Design notes on a minibinder for FabZ

The target is FabZ, the 3-hydroxyacyl-[acyl-carrier-protein] dehydratase of bacterial fatty acid synthesis. The site is an arginine-rich stretch of strand and loop beside a largely hydrophobic patch of helix.

Target sequence: MPLNGNPLQFQDIQSILPHRYPCLLVDRVLAAGTCVAEGRLSAIKNVTANDPALWPAGGAFPGVLMVEALAQSTGLLAHYFLGALQEGEHYYFAAIQRARFYRAAHPGDRVHLAVTFVRKRGAIARFRGLATVDGRRICCADFMCARK

Starting binder, 93 residues: SLFSGDDDEDDENNYIELDIGIAKVKKGGEIVTVAYARYTVKKGNKLTEIIFISKDPEKLFNTLSKLSLNDIVEIAEQADEDAPYDEIYIDLD

Predicted complex (target, then binder):
């Protein structure tokens, strides 16, 4: 029986972006910009020089992993926002609708991950994620989460 | 910046977009199901699509997780410079 309040499991995220670095990419959730009751969550990813993700990519944080960081942040929001509203239900990612990249993240960057609930239609909930560094857009993405 | 050393770029006209999905393609005379990742690279008025495909979704995502956005831009630079639209297919199998 799943415990109420548990974060979205990484294996559920992997069904959308399978087999990559199976580790948590979100360093912490910020109180500023987070109100799960209103469908908002802000989090941080600090990109460091010793980050295993940067070794294969030659020093720039790969775009797919930035999308994964937004997906993990979305999963945290979906778990608490939608799970708190409906007892016994869990949301799983069904698809990434679209991701758009504007800039790369580099070692030393503090990436702000802002995710918001957009709407729910039946069993499908839609979210939008935005990653920024110093107020400049890195990546935005749309996510769909399905309820079982 | 994804396309130059300058940070003063028009985000509306300079970006990379990623779509990931499943498609049926003709391969060696058979129709097979593949996973694909399509990077759409927009640089000004030029649009280049780079499509990675594989019958193995894990191989596809392992490849993508090792590619920086600069790597994607470099692949897009192999497109015909005179064409406003081009497609580059990369079969990982």
């Amino acid at each position: 029986m799943p415990l109420n309040g548990n974060p979205l499991q990484f294996q559920d995220i992997q069904s959308i972006l399978p087999h990559r670095y199976p580790c948590l990419l979100v360093d912490r959730v910020l109180a500023a910009g987070t109100c799960v009751a209103e469908g908002r969550l802000s989090a941080i990813k600090n990109v460091t020089a010793n980050d295993p993700a940067l070794w294969p990519a030659g020093g720039a944080f790969p775009g797919v992993l930035m999308v994964e960081a937004l997906a993990q942040s979305t999963g945290l929001l979906a778990h608490y926002f939608l799970g708190a509203l409906q007892e016994g239900e869990h949301y799983y990612f069904a698809a990434i609708q679209r991701a758009r990249f504007y800039r790369a993240a580099h070692p030393g960057d503090r990436v702000h991950l802002a995710v918001t609930f957009v709407r729910k239609r039946g069993a499908i909930a839609r979210f939008r994620g935005l990653a920024t560094v110093d107020g400049r857009r890195i990546c935005c993405a749309d996510f769909m989460c399905a309820r079982k | 910046s994804l396309f130059s050393g300058d940070d003063d770029e028009d985000d509306e006209n300079n970006y990379i977009e990623l779509d990931i999905g499943i498609a049926k393609v003709k391969k060696g005379g058979e129709i097979v199901t593949v996973a694909y990742a399509r990077y759409t690279v927009k640089k000004g008025n030029k649009l280049t699509e780079i499509i990675f495909i594989s019958k193995d979704p894990e191989k596809l995502f392992n490849t993508l997780s090792k590619l920086s956005l600069n790597d994607i831009v470099e692949i897009a630079e192999q497109a015909d410079e005179d064409a406003p639209y081009d497609e580059i297919y990369i079969d990982l199998d």

Every structure and every verdict on binding here comes from computation, not experiment.

In the starting design, the first baseline, binder Ile16 and Leu18 form backbone hydrogen bonds with target Phe101 and Ala99. Binder Asp7, Asp11 and Glu17 pair with target arginines, while binder Leu64, Ser65 and Leu69 cover target Gly63 to Leu65. All changes are to the binder.

1. My guess from the model is that asparagine in place of Ile16, with aspartate in place of Glu17, leaves binding about unchanged. Asn16 keeps the backbone hydrogen bond and packing with target Phe101, and Asp17 keeps the salt bridge to target Arg100. The pose shifts, but these preserved contacts may explain the tolerance. The baseline stays.

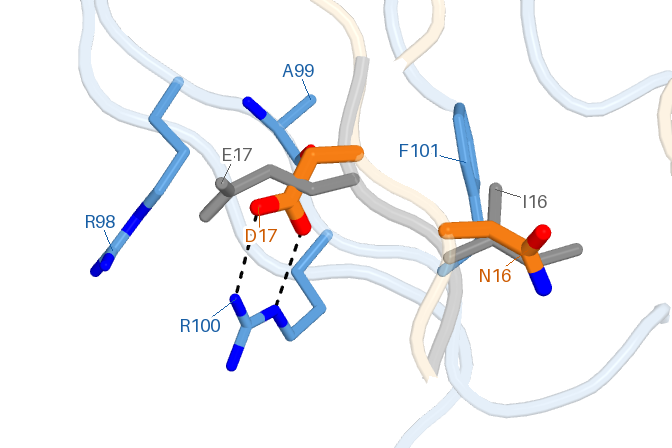
Asparagine in place of Ile16 and aspartate in place of Glu17, with old side chains gray, new ones orange and target Arg98 to Phe101 blue. In every panel, a dashed line is a polar contact in that particular model; the discussion ignores those that don't recur across predictions.

2. On this prediction, alanine in place of Leu64 and tyrosine in place of Ser68 would make binding weaker. Tyr68 reaches much further than serine, hydrogen bonding to the backbone of target Ala53 and Leu54 and lying against the adjoining loop. Ala64, however, only grazes target Val64, and the lost leucine packing may outweigh those gains. Neither change is kept.

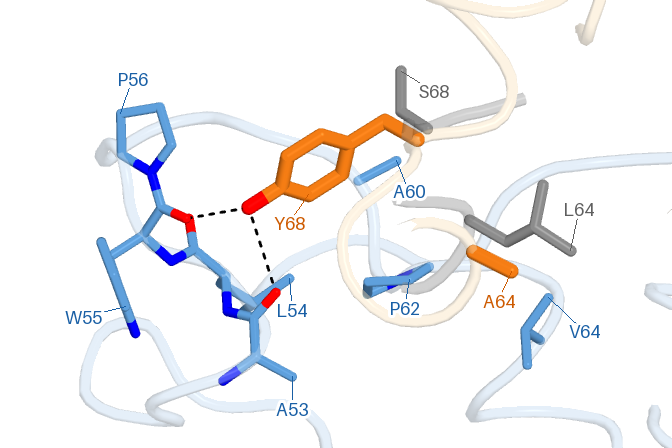
Tyrosine in place of Ser68 and alanine in place of Leu64, with target Ala53, Leu54, Pro56 and Val64.

3. Carrying tryptophan in place of Ile16 and valine in place of Ser65, the binder is predicted to be weaker than the baseline. Val65 meets target Leu65 as serine does. Trp16 still touches target Phe101, but the pose shifts and their backbone hydrogen bond disappears, suggesting that the bulky ring disturbs strand pairing. Both are dropped.

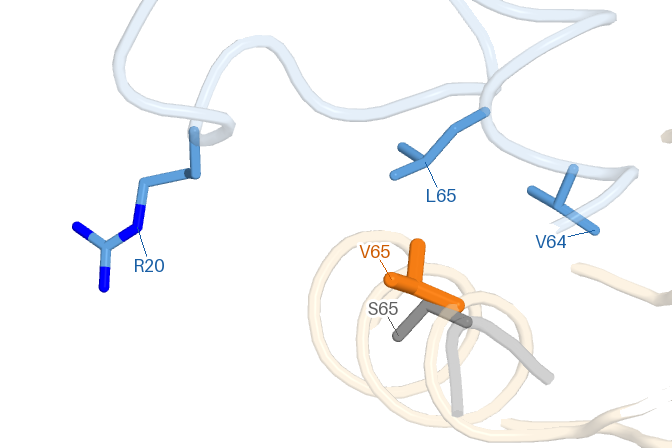
Valine in place of Ser65, with target Arg20, Val64 and Leu65.

4. With aspartate in place of Tyr15 and tyrosine in place of Phe61, the modelled association seems to deteriorate. Tyr61 gains contact with target Leu65 in a shifted pose, but Asp15 gives up the packing of Tyr15 against target Arg100. A ring lying along that arginine may be worth more than an opposite charge nearby. The baseline stands.

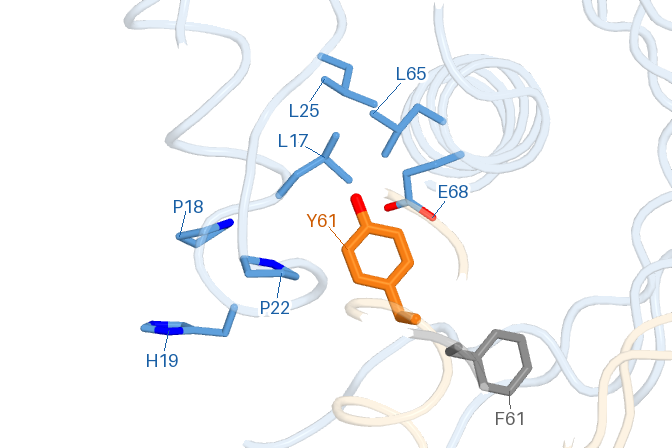
Tyrosine in place of Phe61, with target Leu17, Pro18, Leu65 and Glu68.

5. I expect that arginine in place of Tyr15, with phenylalanine in place of Leu64, weakens binding greatly. The old residues rest on target Arg100 and Val64, but the variant cannot be placed reliably, so its contacts are unknown. Charge repulsion and crowding are both plausible causes, and the pair is discarded.

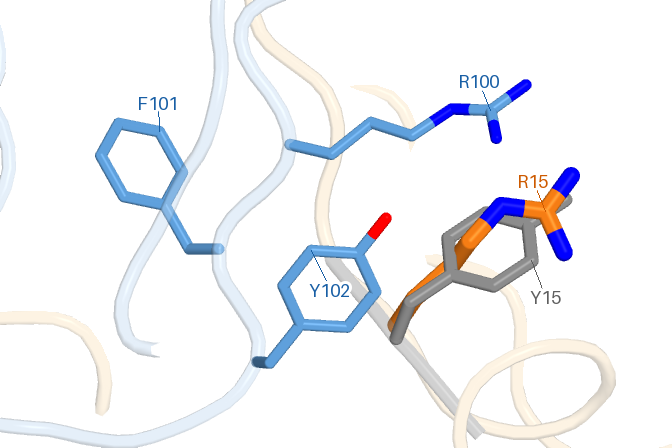
Arginine in place of Tyr15, with target Arg100, Phe101 and Tyr102.

6. On this prediction, leucine in place of Ile20 and isoleucine in place of Val73 would make binding stronger. Neither old residue has a lasting contact with the target. Leu20 now brushes target Ile96, while Ile73 remains off the interface, so the contacts explain little of the gain. Both changes enter the baseline.

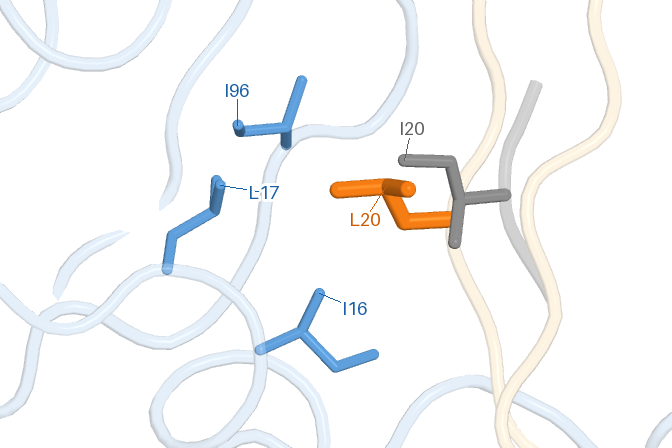
Leucine in place of Ile20, with target Ile16, Leu17 and Ile96.

7. Carrying glutamate in place of Tyr15 and tryptophan in place of Leu64, the binder is predicted to be far weaker than the baseline. No trustworthy pose emerges. As in step 5, the residues that meet target Arg100 and Val64 are replaced together, so their effects cannot be separated. Neither change goes forward.

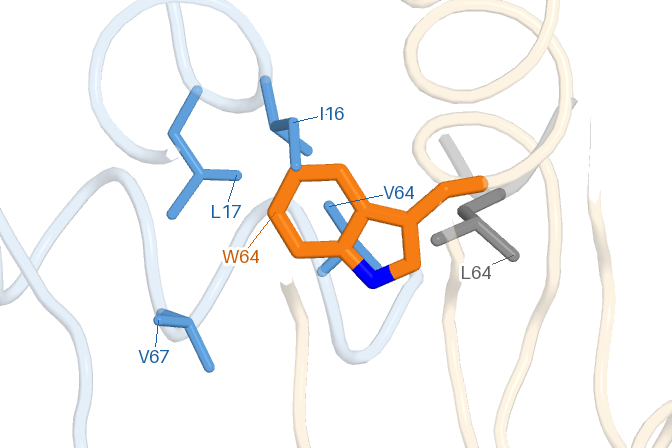
Tryptophan in place of Leu64, laid onto the earlier design's pose, with target Ile16, Leu17, Val64 and Val67.

8. With phenylalanine in place of Tyr36 and valine in place of Tyr89, the computed association seems to hold. Neither tyrosine engages the target steadily, whereas Phe36 meets target Leu3 and Val89 meets target Met1. Contacts with a possibly mobile chain end may be worth little. The baseline keeps its tyrosines.

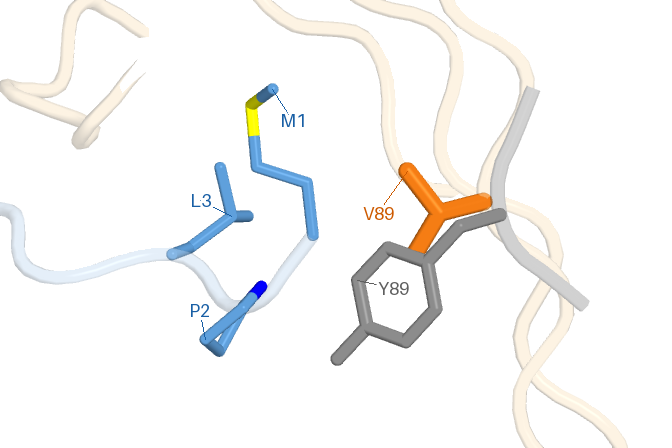
Valine in place of Tyr89, with target Met1, Pro2 and Leu3.

9. My guess from the model is that alanine in place of Glu58 leaves binding much the same. Neither side chain holds a contact with the target from this spot on the binder's first helix, which fits the neutral result. Glu58 stays.

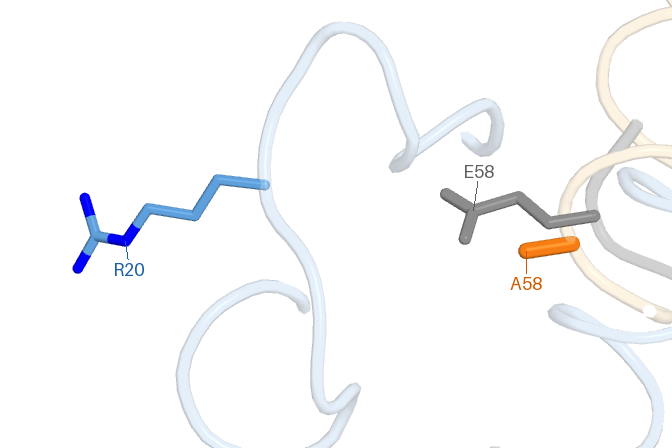
Alanine in place of Glu58, with target Arg20.

10. As predicted here, tryptophan in place of Glu17 and isoleucine in place of Phe61 would make binding weaker. In the present baseline, Glu17 forms salt bridges with target Arg98 and Arg100; Trp17 lies against both but cannot pair with their charge. Position 61 also trades target Val64 for target Ile16. The lost salt bridges are a likely contributor, and both changes are set aside.

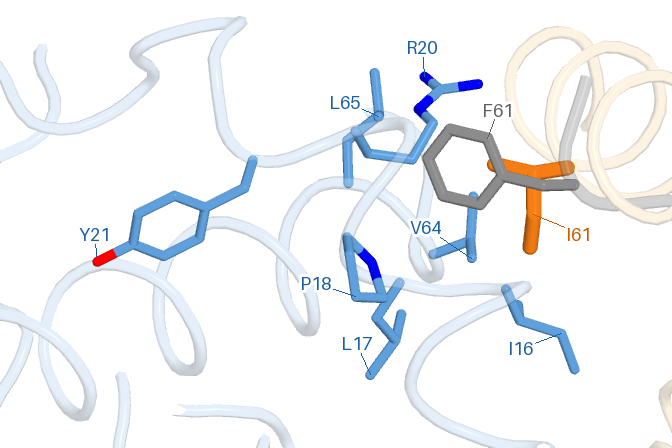
Isoleucine in place of Phe61, with target Ile16, Leu17, Val64 and Leu65.

11. Carrying glutamate in place of Leu18, the binder is expected to be far weaker than the baseline. Glu18 retains the backbone hydrogen bond to target Ala99 and the packing against target Phe101, so lost contacts are not the explanation. The likely cost is burying a carboxylate against a hydrophobic surface. This lone change ties the effect to position 18, where leucine stays.

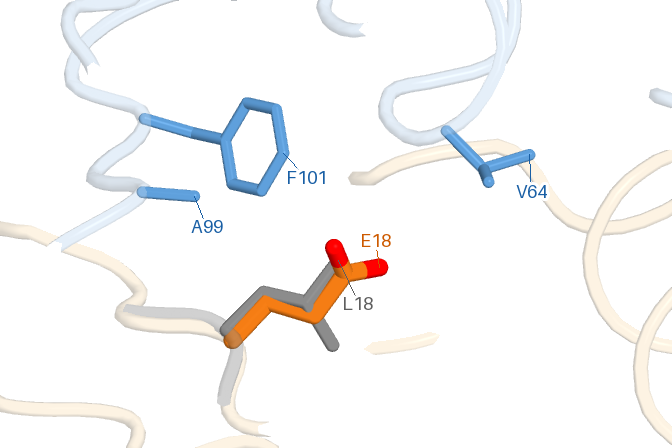
Glutamate in place of Leu18, with target Val64, Ala99 and Phe101.

12. With tyrosine in place of Pro57 and tryptophan in place of Leu64, the modelled association seems to deteriorate. Position 57 stays off the interface. Trp64 keeps target Val64 and adds target Leu17, but the pose shifts and binder Leu18, Phe61 and Ser65 lose packing. The large ring may wedge its neighbours away from the target. The baseline is unchanged.

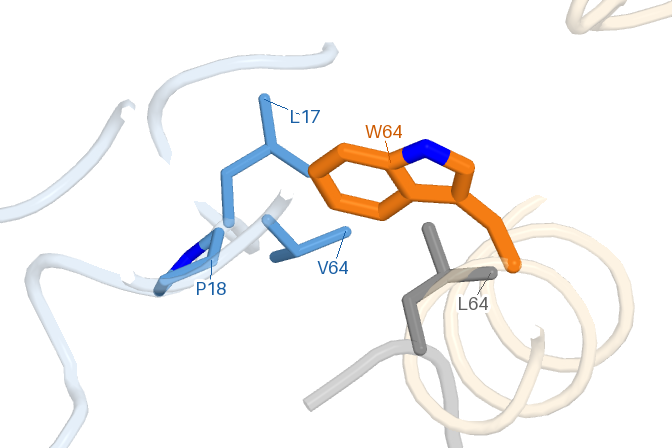
Tryptophan in place of Leu64, with target Leu17, Pro18 and Val64.

13. I expect that proline in place of Glu17 weakens binding. The salt bridges to target Arg98 and Arg100 vanish, and Pro17 only skims target Ala99 and Arg100. Proline also lacks a backbone NH and fits strands poorly, so both charge and geometry may contribute. Glu17 is retained.

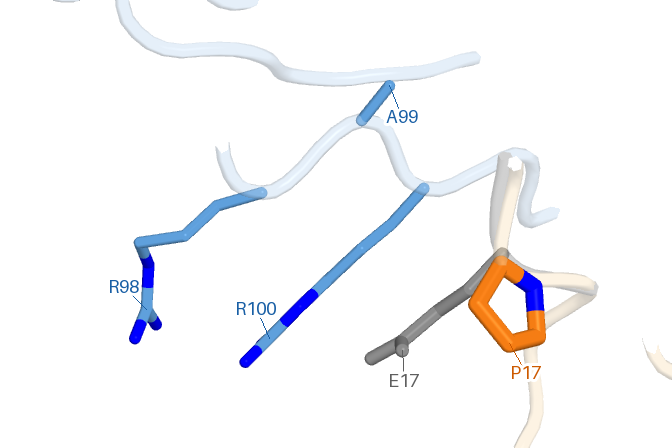
Proline in place of Glu17, with target Arg98, Ala99 and Arg100.

14. On this prediction, glutamate in place of Tyr15 and phenylalanine in place of Leu69 would make binding much weaker. Phe69 keeps the leucine's contacts with target Gly63 and Phe101 and adds target Ala104. Glu15 lets go of target Arg100, and the pose shifts. The resemblance to step 4 points to the missing tyrosine, without clearing Phe69. Both are dropped.

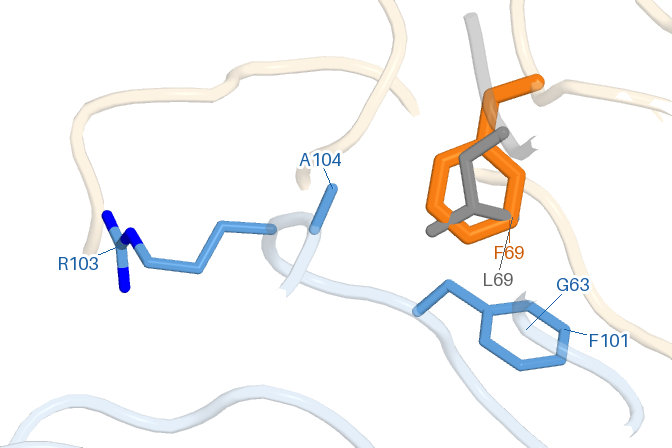
Phenylalanine in place of Leu69, with target Gly63, Phe101, Arg103 and Ala104.

15. Carrying arginine in place of Ile22, the binder is predicted to be stronger than the baseline. Ile22 has no regular target partner, and Arg22 only just reaches target Ile16. Nearby, however, binder Asp19 gains a hydrogen bond to the backbone of target Arg98, and binder Leu20 pairs its backbone with target Ile96. The benefit may therefore be indirect, through longer strand pairing. Arg22 joins the baseline.

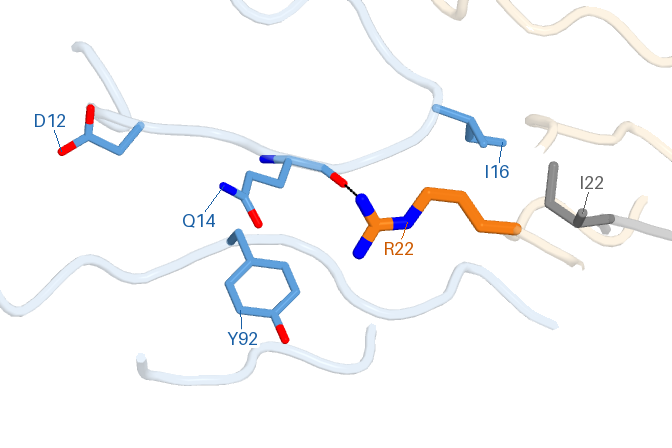
Arginine in place of Ile22, with target Asp12, Gln14, Ile16 and Tyr92.

16. With glycine in place of Glu58 and phenylalanine in place of Leu64, the computed association seems to deteriorate sharply. In this baseline Glu58 has a salt bridge to target Arg20, which glycine loses. Phe64 still meets target Val64, but the pose moves. Glycine may loosen the helix while the ring crowds the interface. Neither is kept.

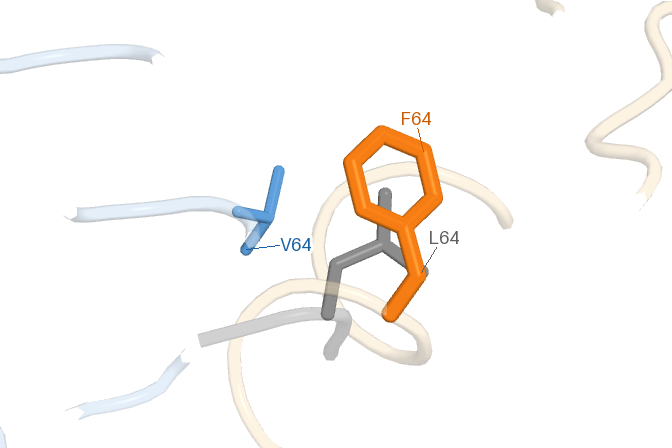
Phenylalanine in place of Leu64, with target Val64.

17. My guess from the model is that phenylalanine in place of Leu2, with glutamate in place of Asp19, strengthens binding. Leu2 has by now lost steady contact, whereas Phe2 lies along target Phe101 to Ala104 and forms a backbone hydrogen bond with target Tyr102. Glu19 exchanges a hydrogen bond to the backbone of target Arg98 for packing and a salt bridge with that residue, and binder Leu20 now pairs with target Gln97. Either the broader ring or the longer acid could be responsible, and both enter the baseline.

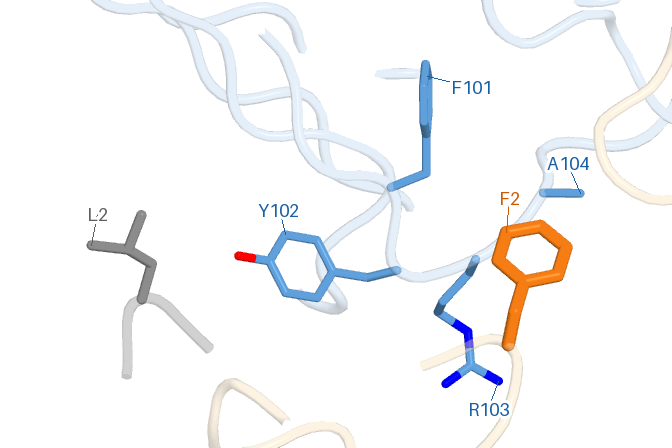
Phenylalanine in place of Leu2, with the old binder laid onto the new pose beside target Phe101 to Ala104.

18. On this prediction, asparagine in place of Asp7 and isoleucine in place of Leu20 would make binding much weaker. Position 7 only grazes target arginines before and after, though it loses its charge. Ile20 loses the backbone hydrogen bond and packing with target Gln97, and the pose shifts. Together with step 6, this suggests a preference for leucine at position 20, although neither step isolates it. The baseline stands.

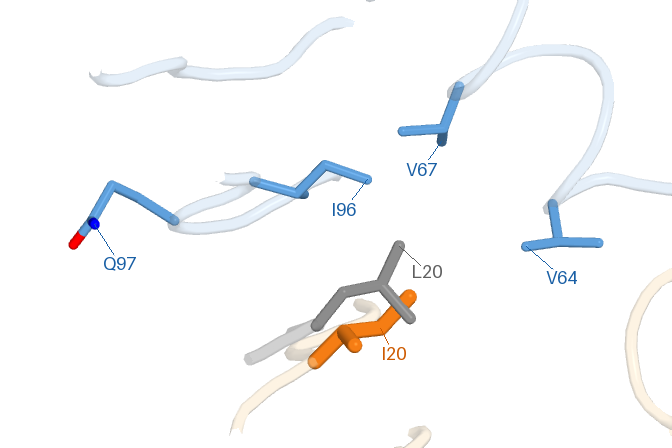
Isoleucine in place of Leu20, with target Val64, Val67, Ile96 and Gln97.

The best design comes from step 17 and carries Phe2, Glu19, Leu20, Arg22 and Ile73. It is predicted to bind far better than the start, with a confidently modelled interface.

Final binder: SFFSGDDDEDDENNYIELELGRAKVKKGGEIVTVAYARYTVKKGNKLTEIIFISKDPEKLFNTLSKLSLNDIIEIAEQADEDAPYDEIYIDLD

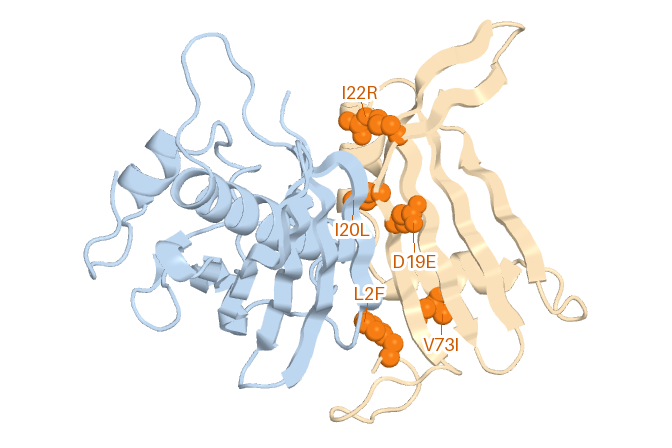
The final complex, with the target pale blue, the binder pale orange and side chains that differ from the start as orange spheres.

The predictions favor a binder strand whose positions 16, 18 and 20 pair with the backbone of target Phe101, Ala99 and Gln97. Position 16 accepts isoleucine or asparagine, while leucine is favored at 18 and probably at 20. The intervening side chains suit the target's arginines: tyrosine at 15 and an acid at 17 for Arg100, and glutamate at 19 for Arg98. Binder Arg22 seems to help this pairing indirectly. Around the strand, the favored design sets Phe2 on the target's Tyr102 loop and Phe61, Leu64, Ser65 and Leu69 on its helical patch.

The clearest things to avoid, on these predictions, are glutamate at binder position 18 and proline at 17. Paired changes also argue against a charged residue at 15, tryptophan at 16 or 17, and either alanine or an aromatic ring at 64. Added contacts appear to be worth little when they cost strand pairing or a snug hydrophobic fit.